Side-chain changes in a minibinder against TrbM

The target was the TrbM protein from Gammaproteobacteria, or possibly one domain of it.

Target sequence: MNKFLFILLPLLLTPALSQAEPEVLTGDVRLSCEAILCLSSGTRPGECSPSLSRYFGIHKKKWSDTIKARKNFLKLCPAAEEKGMPDLVNAIANGAGRCDAAYLNKFLYEEKKEQKCRSRGKEEDCWYETYYRIKNELPNYCRAYVNHEWTDLDSSLHYQGKMEWVKKESVAGWNNQGGQWVD

Starting binder, 93 residues: MSDDFSDFLGLESGYPDALLDYVIKGKTPGELADLLAALRKVAEDNPESAAAFNSLISAIEAGDRERALDAIMEMYWEELDLLVSALVALENQ

The predicted pose of the binder on its target:
């Protein structure tokens, strides 16, 4: 009777003592690494929900303090120290960090307005015309992500067409569209 | 711009540079004047937030992007909500 109870007691204590601390650190370390991948991805499947819930659950009173706290969370991932990854982590914490074509076409989008004037005999009419383009250089934070062993973003991501200013008109034709990212 | 506005500007995701670009980038002088008038009204209507909005206004008037970014990033979330509401109202005029 006593030997049986005595044997069980050491067995129960040994597993509990050896595992007391690692789960907290391992859990957030895993979640921080998954958050980097998920926040950089163009797709956010259900597998991202635990990491994104943990990340977006970090909410301070000020925007700057929230960014700082989220950045510190992402830095729990050992990969955050790899070449180029600090730039990605900083970009993610500031609400950037995606590298898919749909995101890049919004993020690298720019407009300019030019005043145009026309003389009609004695009078001069002036108006503004809007031009747009999508920049053709990858953000620096994307360079580490595109080549990272976690991503299966193959070489399909590329810029198609020429980086030219296109007049922003109501009529959109294929030949009126500037260059853009595709993947 | 309606359904993508909050997500792209990233207020919930912490997207300060995109919000600032929406606020000031590519504005005509008239559009910038309308923006500044709207921000002054927010400051007048919300005295507890006037310091935050006056800081943003001053930075925009100076053409100082880094100061304007700092002003937005130091806002409380309630102040950012006021800013976004003012921008939406201005867009709908």
């Amino acid at each position: 009777m006593n030997k049986f109870l005595f044997i069980l007691l050491p067995l129960l204590l040994t597993p509990a003592l050896s595992q007391a601390e690692p789960e907290v650190l391992t859990g957030d370390v895993r979640l921080s690494c998954e958050a980097i991948l998920c926040l950089s991805s163009g797709t956010r499947p259900g597998e991202c929900s635990p990491s994104l819930s943990r990340y977006f659950g970090i909410h301070k009173k000020k925007w700057s303090d929230t960014i700082k706290a989220r950045k510190n969370f992402l830095k729990l991932c050992p990969a955050a120290e790899e070449k180029g990854m600090p730039d990605l982590v900083n970009a993610i914490a500031n609400g950037a960090g995606r590298c898919d074509a749909a995101y890049l076409n919004k993020f690298l989008y720019e407009e300019k307005k030019e005043q145009k004037c026309r003389s009609r005999g004695k009078e001069e009419d002036c108006w503004y015309e809007t031009y747009y383009r999508i920049k053709n250089e990858l953000p620096n934070y994307c360079r580490a992500y595109v080549n990272h062993e976690w991503t299966d973003l193959d070489s399909s991501l590329h810029y198609q067409g020429k980086m030219e200013w296109v007049k922003k008109e109501s009529v959109a034709g294929w030949n009126n569209q500037g260059g853009q990212w595709v993947d | 711009m309606s359904d993508d506005f909050s997500d792209f500007l990233g207020l919930e995701s912490g997207y300060p540079d995109a919000l600032l670009d929406y606020v000031i980038k590519g504005k005509t002088p008239g559009e910038l004047a309308d923006l500044l008038a709207a921000l002054r009204k927010v400051a007048e209507d919300n005295p507890e937030s006037a310091a935050a909005f006056n800081s943003l206004i001053s930075a925009i008037e100076a053409g100082d992007r880094e100061r304007a970014l700092d002003a937005i990033m130091e806002m409380y979330w309630e102040e950012l909500d006021l800013l976004v509401s003012a921008l939406v109202a201005l867009e709908n005029q």

The site centred on target residues His59 to Ile67, where a lysine-rich loop runs into a helix bearing Trp63. The binder also reached the target's Phe56, the region around Gly95 and Tyr103, and strands carrying Lys113 and Tyr128. All structures and binding effects here were computed rather than measured, and may be mistaken. Each mutant carried edits to the binder and was compared with the parent, the best design up to that point.

The binder with Pro29Val and Glu31Ser was predicted to underperform the parent. In its second helix, Pro29 had grazed target Tyr128, and Glu31 had formed a salt bridge with target Lys113. The mutant could not be placed reliably on the target. Serine is short and uncharged, so losing the bridge was a plausible cause, though either edit could have been responsible.

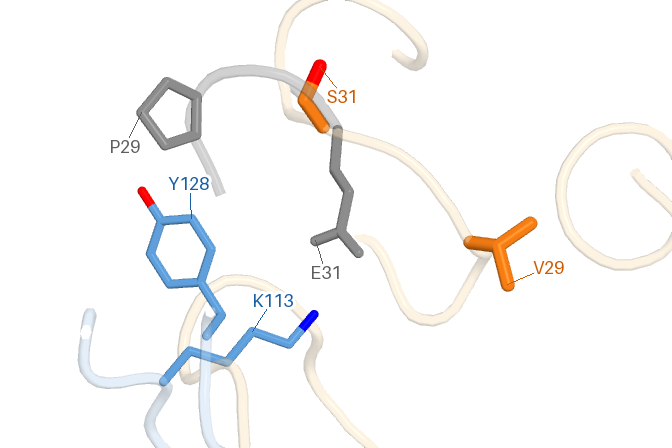
Glu31Ser and Pro29Val laid onto the parent's pose near target Lys113 and Tyr128, with old side chains gray, new ones orange and target residues blue. Throughout, dashed lines are the polar contacts of just the one model drawn; the text follows the consensus of the predictions, so the two can differ.

For Tyr15Gly, the prediction was an improvement. This loop tyrosine had rested against target Gly95, Ala96, Tyr103 and Phe107, hydrogen bonding to Tyr103, whereas glycine only brushed target Trp63, Asn94 and Gly95. The contacts alone did not explain the gain. Glycine permits backbone angles that other residues resist, which may have let the loop settle more comfortably. This mutant became the parent.

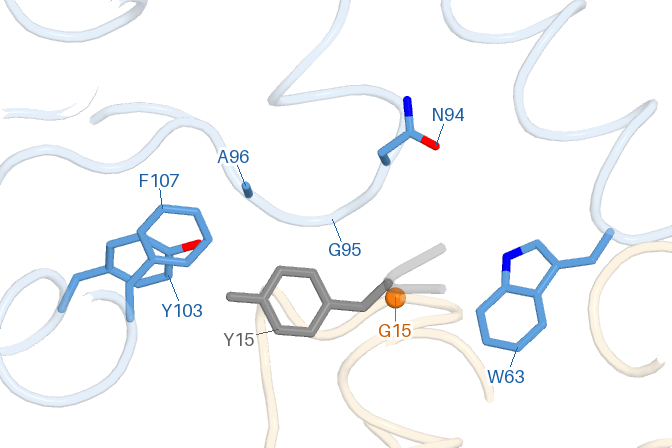
Tyr15Gly with target Trp63, Asn94, Gly95, Ala96, Tyr103 and Phe107.

Ser6Gly with Trp77Pro was modelled as a probable large impairment, with no dependable binding position. Ser6, in a loop, had made no lasting contact. Trp77, in the fifth helix, had lain against target His59, Lys61, Trp63 and Thr66, with hydrogen bonds to Thr66 and the backbones of Lys60 and Lys61. Proline lacks both the broad ring and a backbone NH, making that edit the likelier cause.

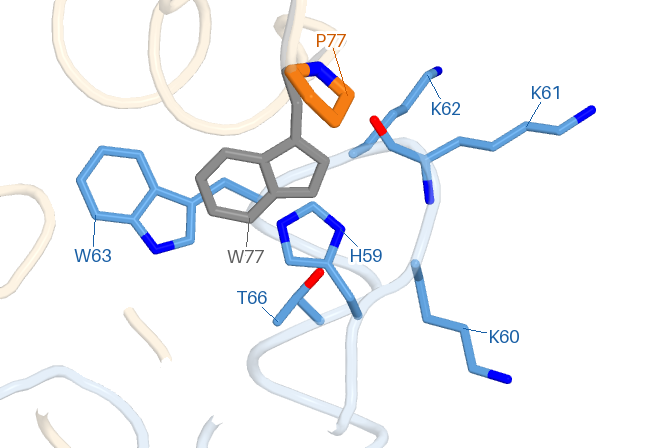
Trp77Pro laid onto the parent's pose beside target His59 to Trp63 and Thr66.

Met75Phe and Leu80Ile left the binder's predicted hold much looser. The loop residue Met75 had skimmed target Lys61, Lys62 and Trp63, while Leu80 had leaned on that tryptophan from the fifth helix. No convincing complex emerged. Both edits preserved hydrophobic character, suggesting that side-chain shape also mattered at one or both positions.

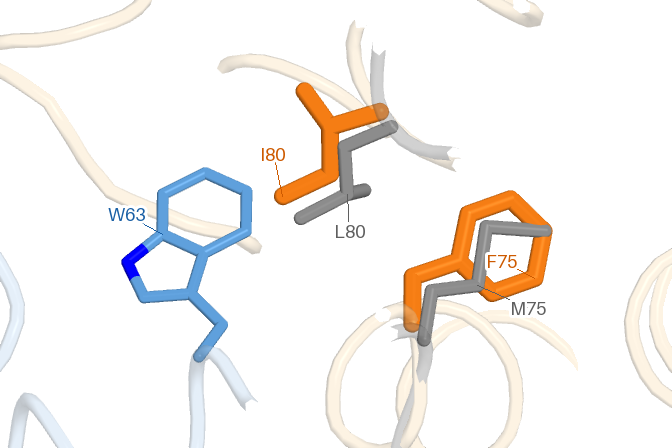
Met75Phe and Leu80Ile overlaid on the parent's pose at target Trp63.

The binder with Pro16Ile and Tyr76Arg was predicted to fall far short of the parent, and its placement was uncertain. Pro16, in the first helix, had sat against target Trp63 and Ile67, and the loop residue Tyr76 against target Lys61 and Lys62. Arginine beside those lysines might have been repelled, but its effect could not be separated from the loss of proline.

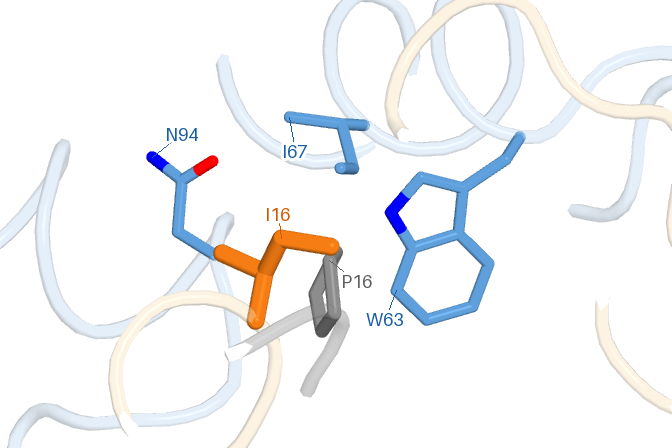
Pro16Ile with target Trp63, Ile67 and Asn94.

Pro16Leu alone amounted to a large computed setback. Where proline had fitted against target Trp63 and Ile67, leucine yielded no reliable arrangement. Hydrophobicity was apparently insufficient. Proline's compact ring restrains the backbone and suits the start of a helix, so it may have supplied both fit and rigidity.

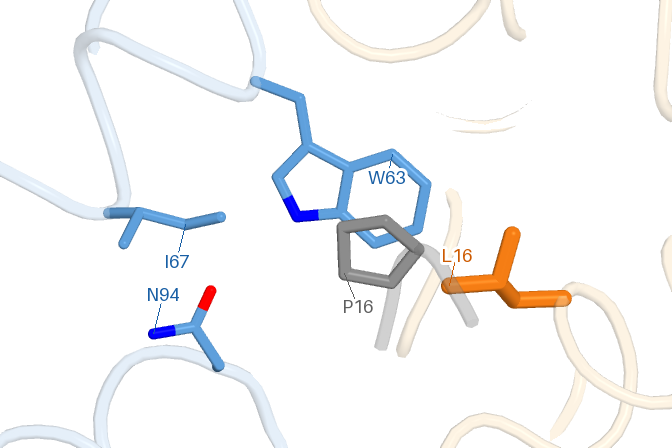
Pro16Leu laid onto the parent's pose near target Trp63, Ile67 and Asn94.

Ala18Glu with Leu69Arg was computed to be a probable improvement. Neither original residue had touched the target consistently. Glu18, in the first helix, now grazed target Tyr103, and Arg69, in the fourth, hydrogen bonded to target Asn94. Arginine's long reach and hydrogen bond donors suit an asparagine's oxygen, a reasonable explanation although neither edit was tested alone. Both were carried forward.

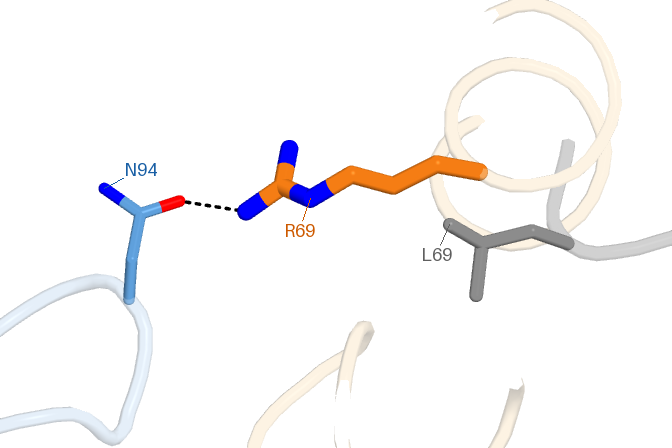
Leu69Arg with target Asn94.

Phe5Val and Leu19Lys made the expected grip far weaker. The loop residue Phe5 had contacted target Trp63, which valine no longer did, while position 19 in the first helix still met it as lysine. Binder Gly14 and Gly15 gained backbone hydrogen bonds to the target, but Arg69 and Lys25 lost their hydrogen bonds, and Pro16 exchanged target Ile67 for Asn94. Thinner hydrophobic cover around the tryptophan, with a charge beside it, may have outweighed the new bonds.

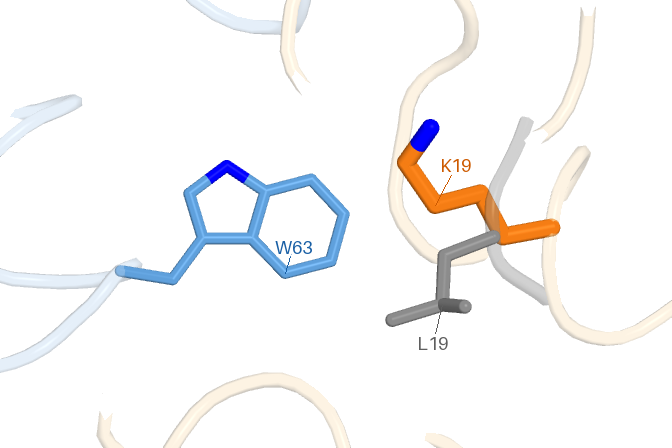
Leu19Lys with target Trp63.

The binder with Ser13Tyr was predicted to roughly match the parent. The loop serine had hydrogen bonded to target Arg44 and touched Phe56, whereas tyrosine simply lay against Arg44. Binder Lys25 traded its bond to the target Tyr109 backbone for a salt bridge with Glu110, while approaching the target's like-charged Lys135. Gains and losses seemed to cancel, and the edit was not kept.

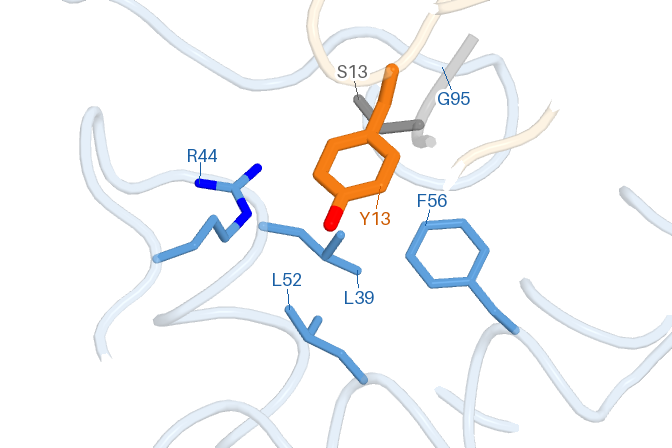
Ser13Tyr among target residues including Arg44 and Phe56.

For Met1Tyr with Trp77His, the prediction was an essentially neutral change. At the binder's tip, Met1 had brushed target His59, whereas Tyr1 met target Ser49. His77 kept the backbone hydrogen bond with target Lys61 but lost tryptophan's other contacts, and the binder shifted. The contacts did not explain this tolerance, though the shift or the new tyrosine might have compensated. The parent stayed unchanged.

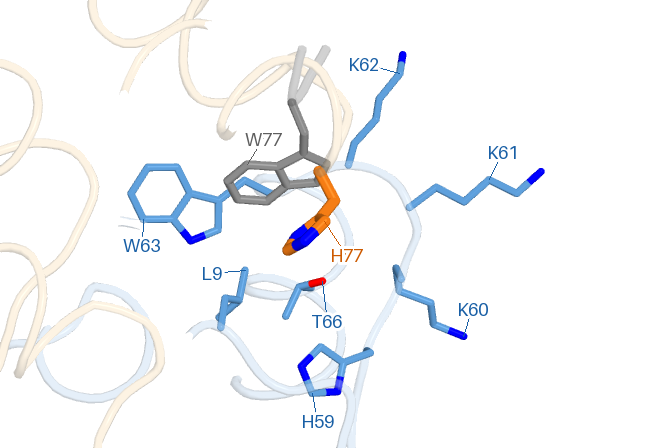
Trp77His with target residues including His59 to Trp63 and Thr66.

Ile72Trp with Trp77Thr was modelled as a probable severe impairment, without a trustworthy placement. Ile72, in the fourth helix, and Trp77 had both pressed against target Trp63. Enlarging one could have caused crowding, while shrinking the other could have left a gap.

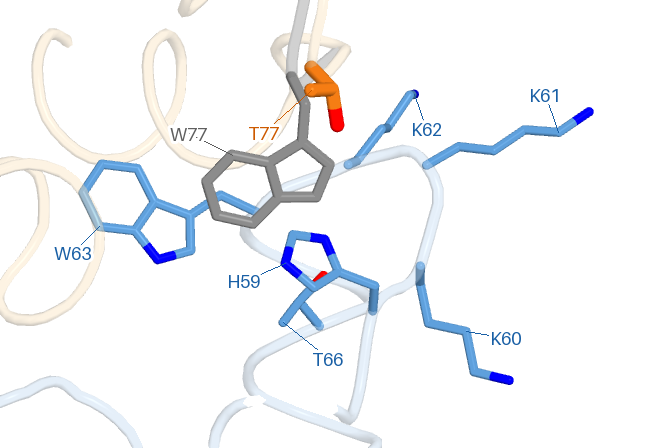
Trp77Thr overlaid on the parent's pose beside target His59 to Trp63 and Thr66.

Leu11Glu and Gly26Ala left the predicted hold tighter. Both lay in loops. Position 11 went from a glancing contact with target Lys106 to resting on Phe56. Gly26 had only skimmed target Glu111 and Lys113, whereas alanine settled against Glu111 and Lys112, perhaps helped by its added methyl group. Binder Pro16 also picked up target Asn94, and binder Met73 reached target Ile67, although Lys25 lost its bond to the target backbone. The two edits entered the parent together, their separate contributions unknown.

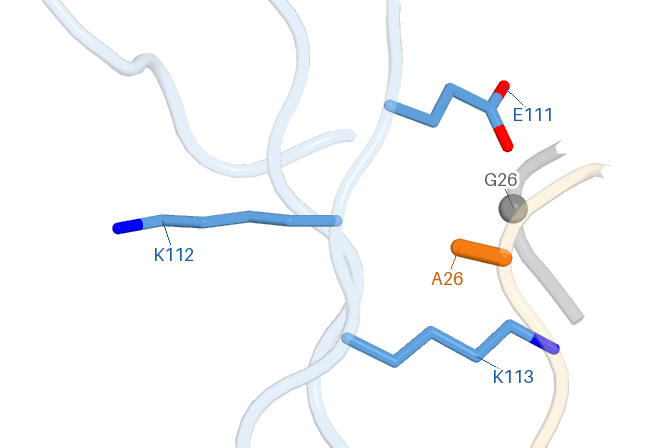
Gly26Ala with target Glu111, Lys112 and Lys113.

The binder with Tyr76Asp and Trp77Val was expected to underperform the parent by a wide margin. Asp76 touched target Lys61 but no longer Lys62, and formed no salt bridge despite its charge. Val77 retained only the backbone bond with target Lys61. Binder Leu19 and Ile72 also came away from target Trp63, and new contacts there from binder Met73 and Met75 apparently could not make up for the lost packing.

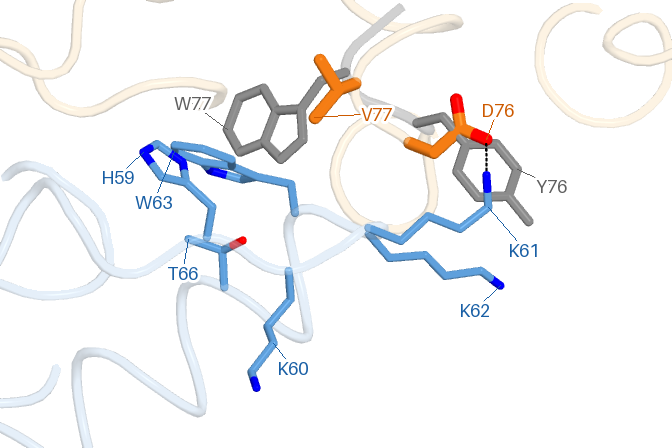
Trp77Val and Tyr76Asp with target His59 to Trp63 and Thr66.

Pro16Glu with Glu31Asp came out as a major predicted setback, with no well-defined complex. Pro16 had contacted target Trp63, Ile67 and Asn94, a largely nonpolar setting for a charge. Aspartate kept the charge of Glu31 but had less reach toward its partner, target Lys113. Given the Pro16Leu result, losing proline could have been enough.

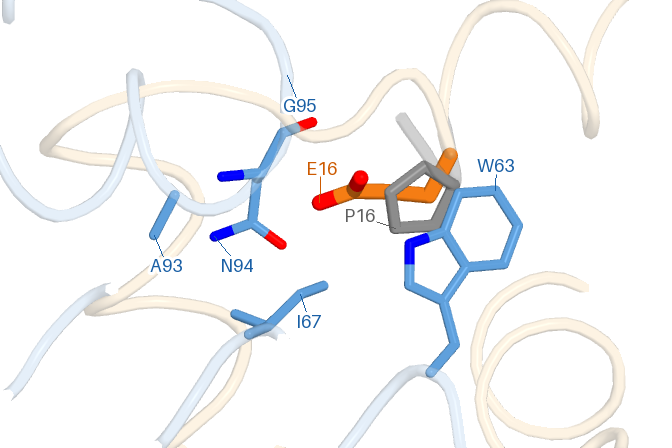
Pro16Glu laid onto the parent's pose near target residues including Trp63, Ile67 and Asn94.

Gly15Asp with Lys27Arg, both in loops, was computed as a probable large impairment. Position 27 grazed target Lys113 before and after. Asp15 pressed on target Gly95, which glycine had only brushed, while binder Pro16 lost target Ile67 and binder Glu12 replaced Glu11 at target Phe56. Together with the tyrosine result, this suggested that a side chain at position 15 disturbed the loop, though Lys27Arg could have contributed.

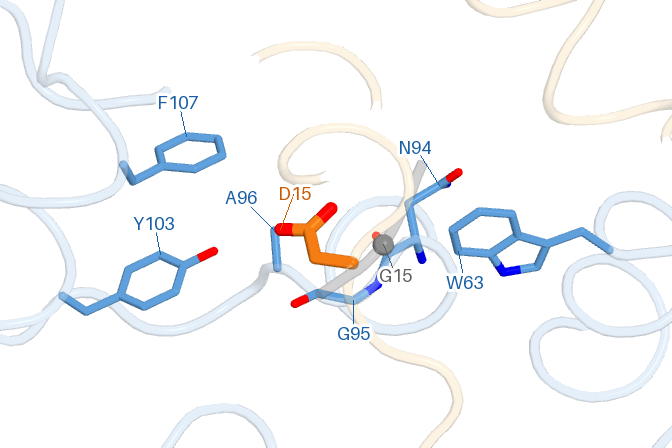
Gly15Asp with target Trp63, Asn94, Gly95, Ala96, Tyr103 and Phe107.

The best design overall carried Leu11Glu, Tyr15Gly, Ala18Glu, Gly26Ala and Leu69Arg, and was predicted to bind far better than the start, with a confidently modelled interface.

Final sequence: MSDDFSDFLGEESGGPDELLDYVIKAKTPGELADLLAALRKVAEDNPESAAAFNSLISAIEAGDRERARDAIMEMYWEELDLLVSALVALENQ

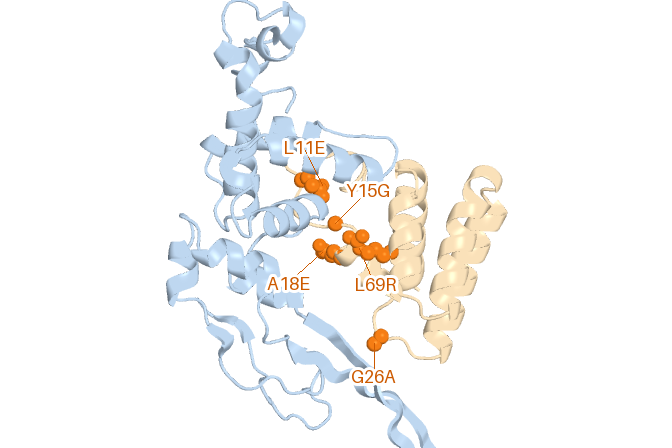
The final complex, with the target pale blue, the binder pale orange and side chains that differ from the start as orange spheres.

The predictions favored a binder that surrounded target Trp63 with closely fitting nonpolar side chains: Pro16, Leu19, Ile72, Trp77 and Leu80. The evidence was most direct for proline at 16. At 77, histidine was tolerated in one pairing, while mutants containing proline, threonine or valine fared far worse. Beside this core, binder Tyr76 lay along target Lys61 and Lys62, binder Met73 and Glu74 hydrogen bonded to target Ser64, and binder Glu74 and Glu31 paired with target Lys62 and Lys113 respectively.

Around the edges, the predictions favored glycine at 15, Arg69 reaching target Asn94 in company with Glu18, and Ala26 against the target strand in company with Glu11. They argued against reshaping the core or adding charge to it, although most of that evidence came from paired edits, and against keeping a residue merely because it made many contacts.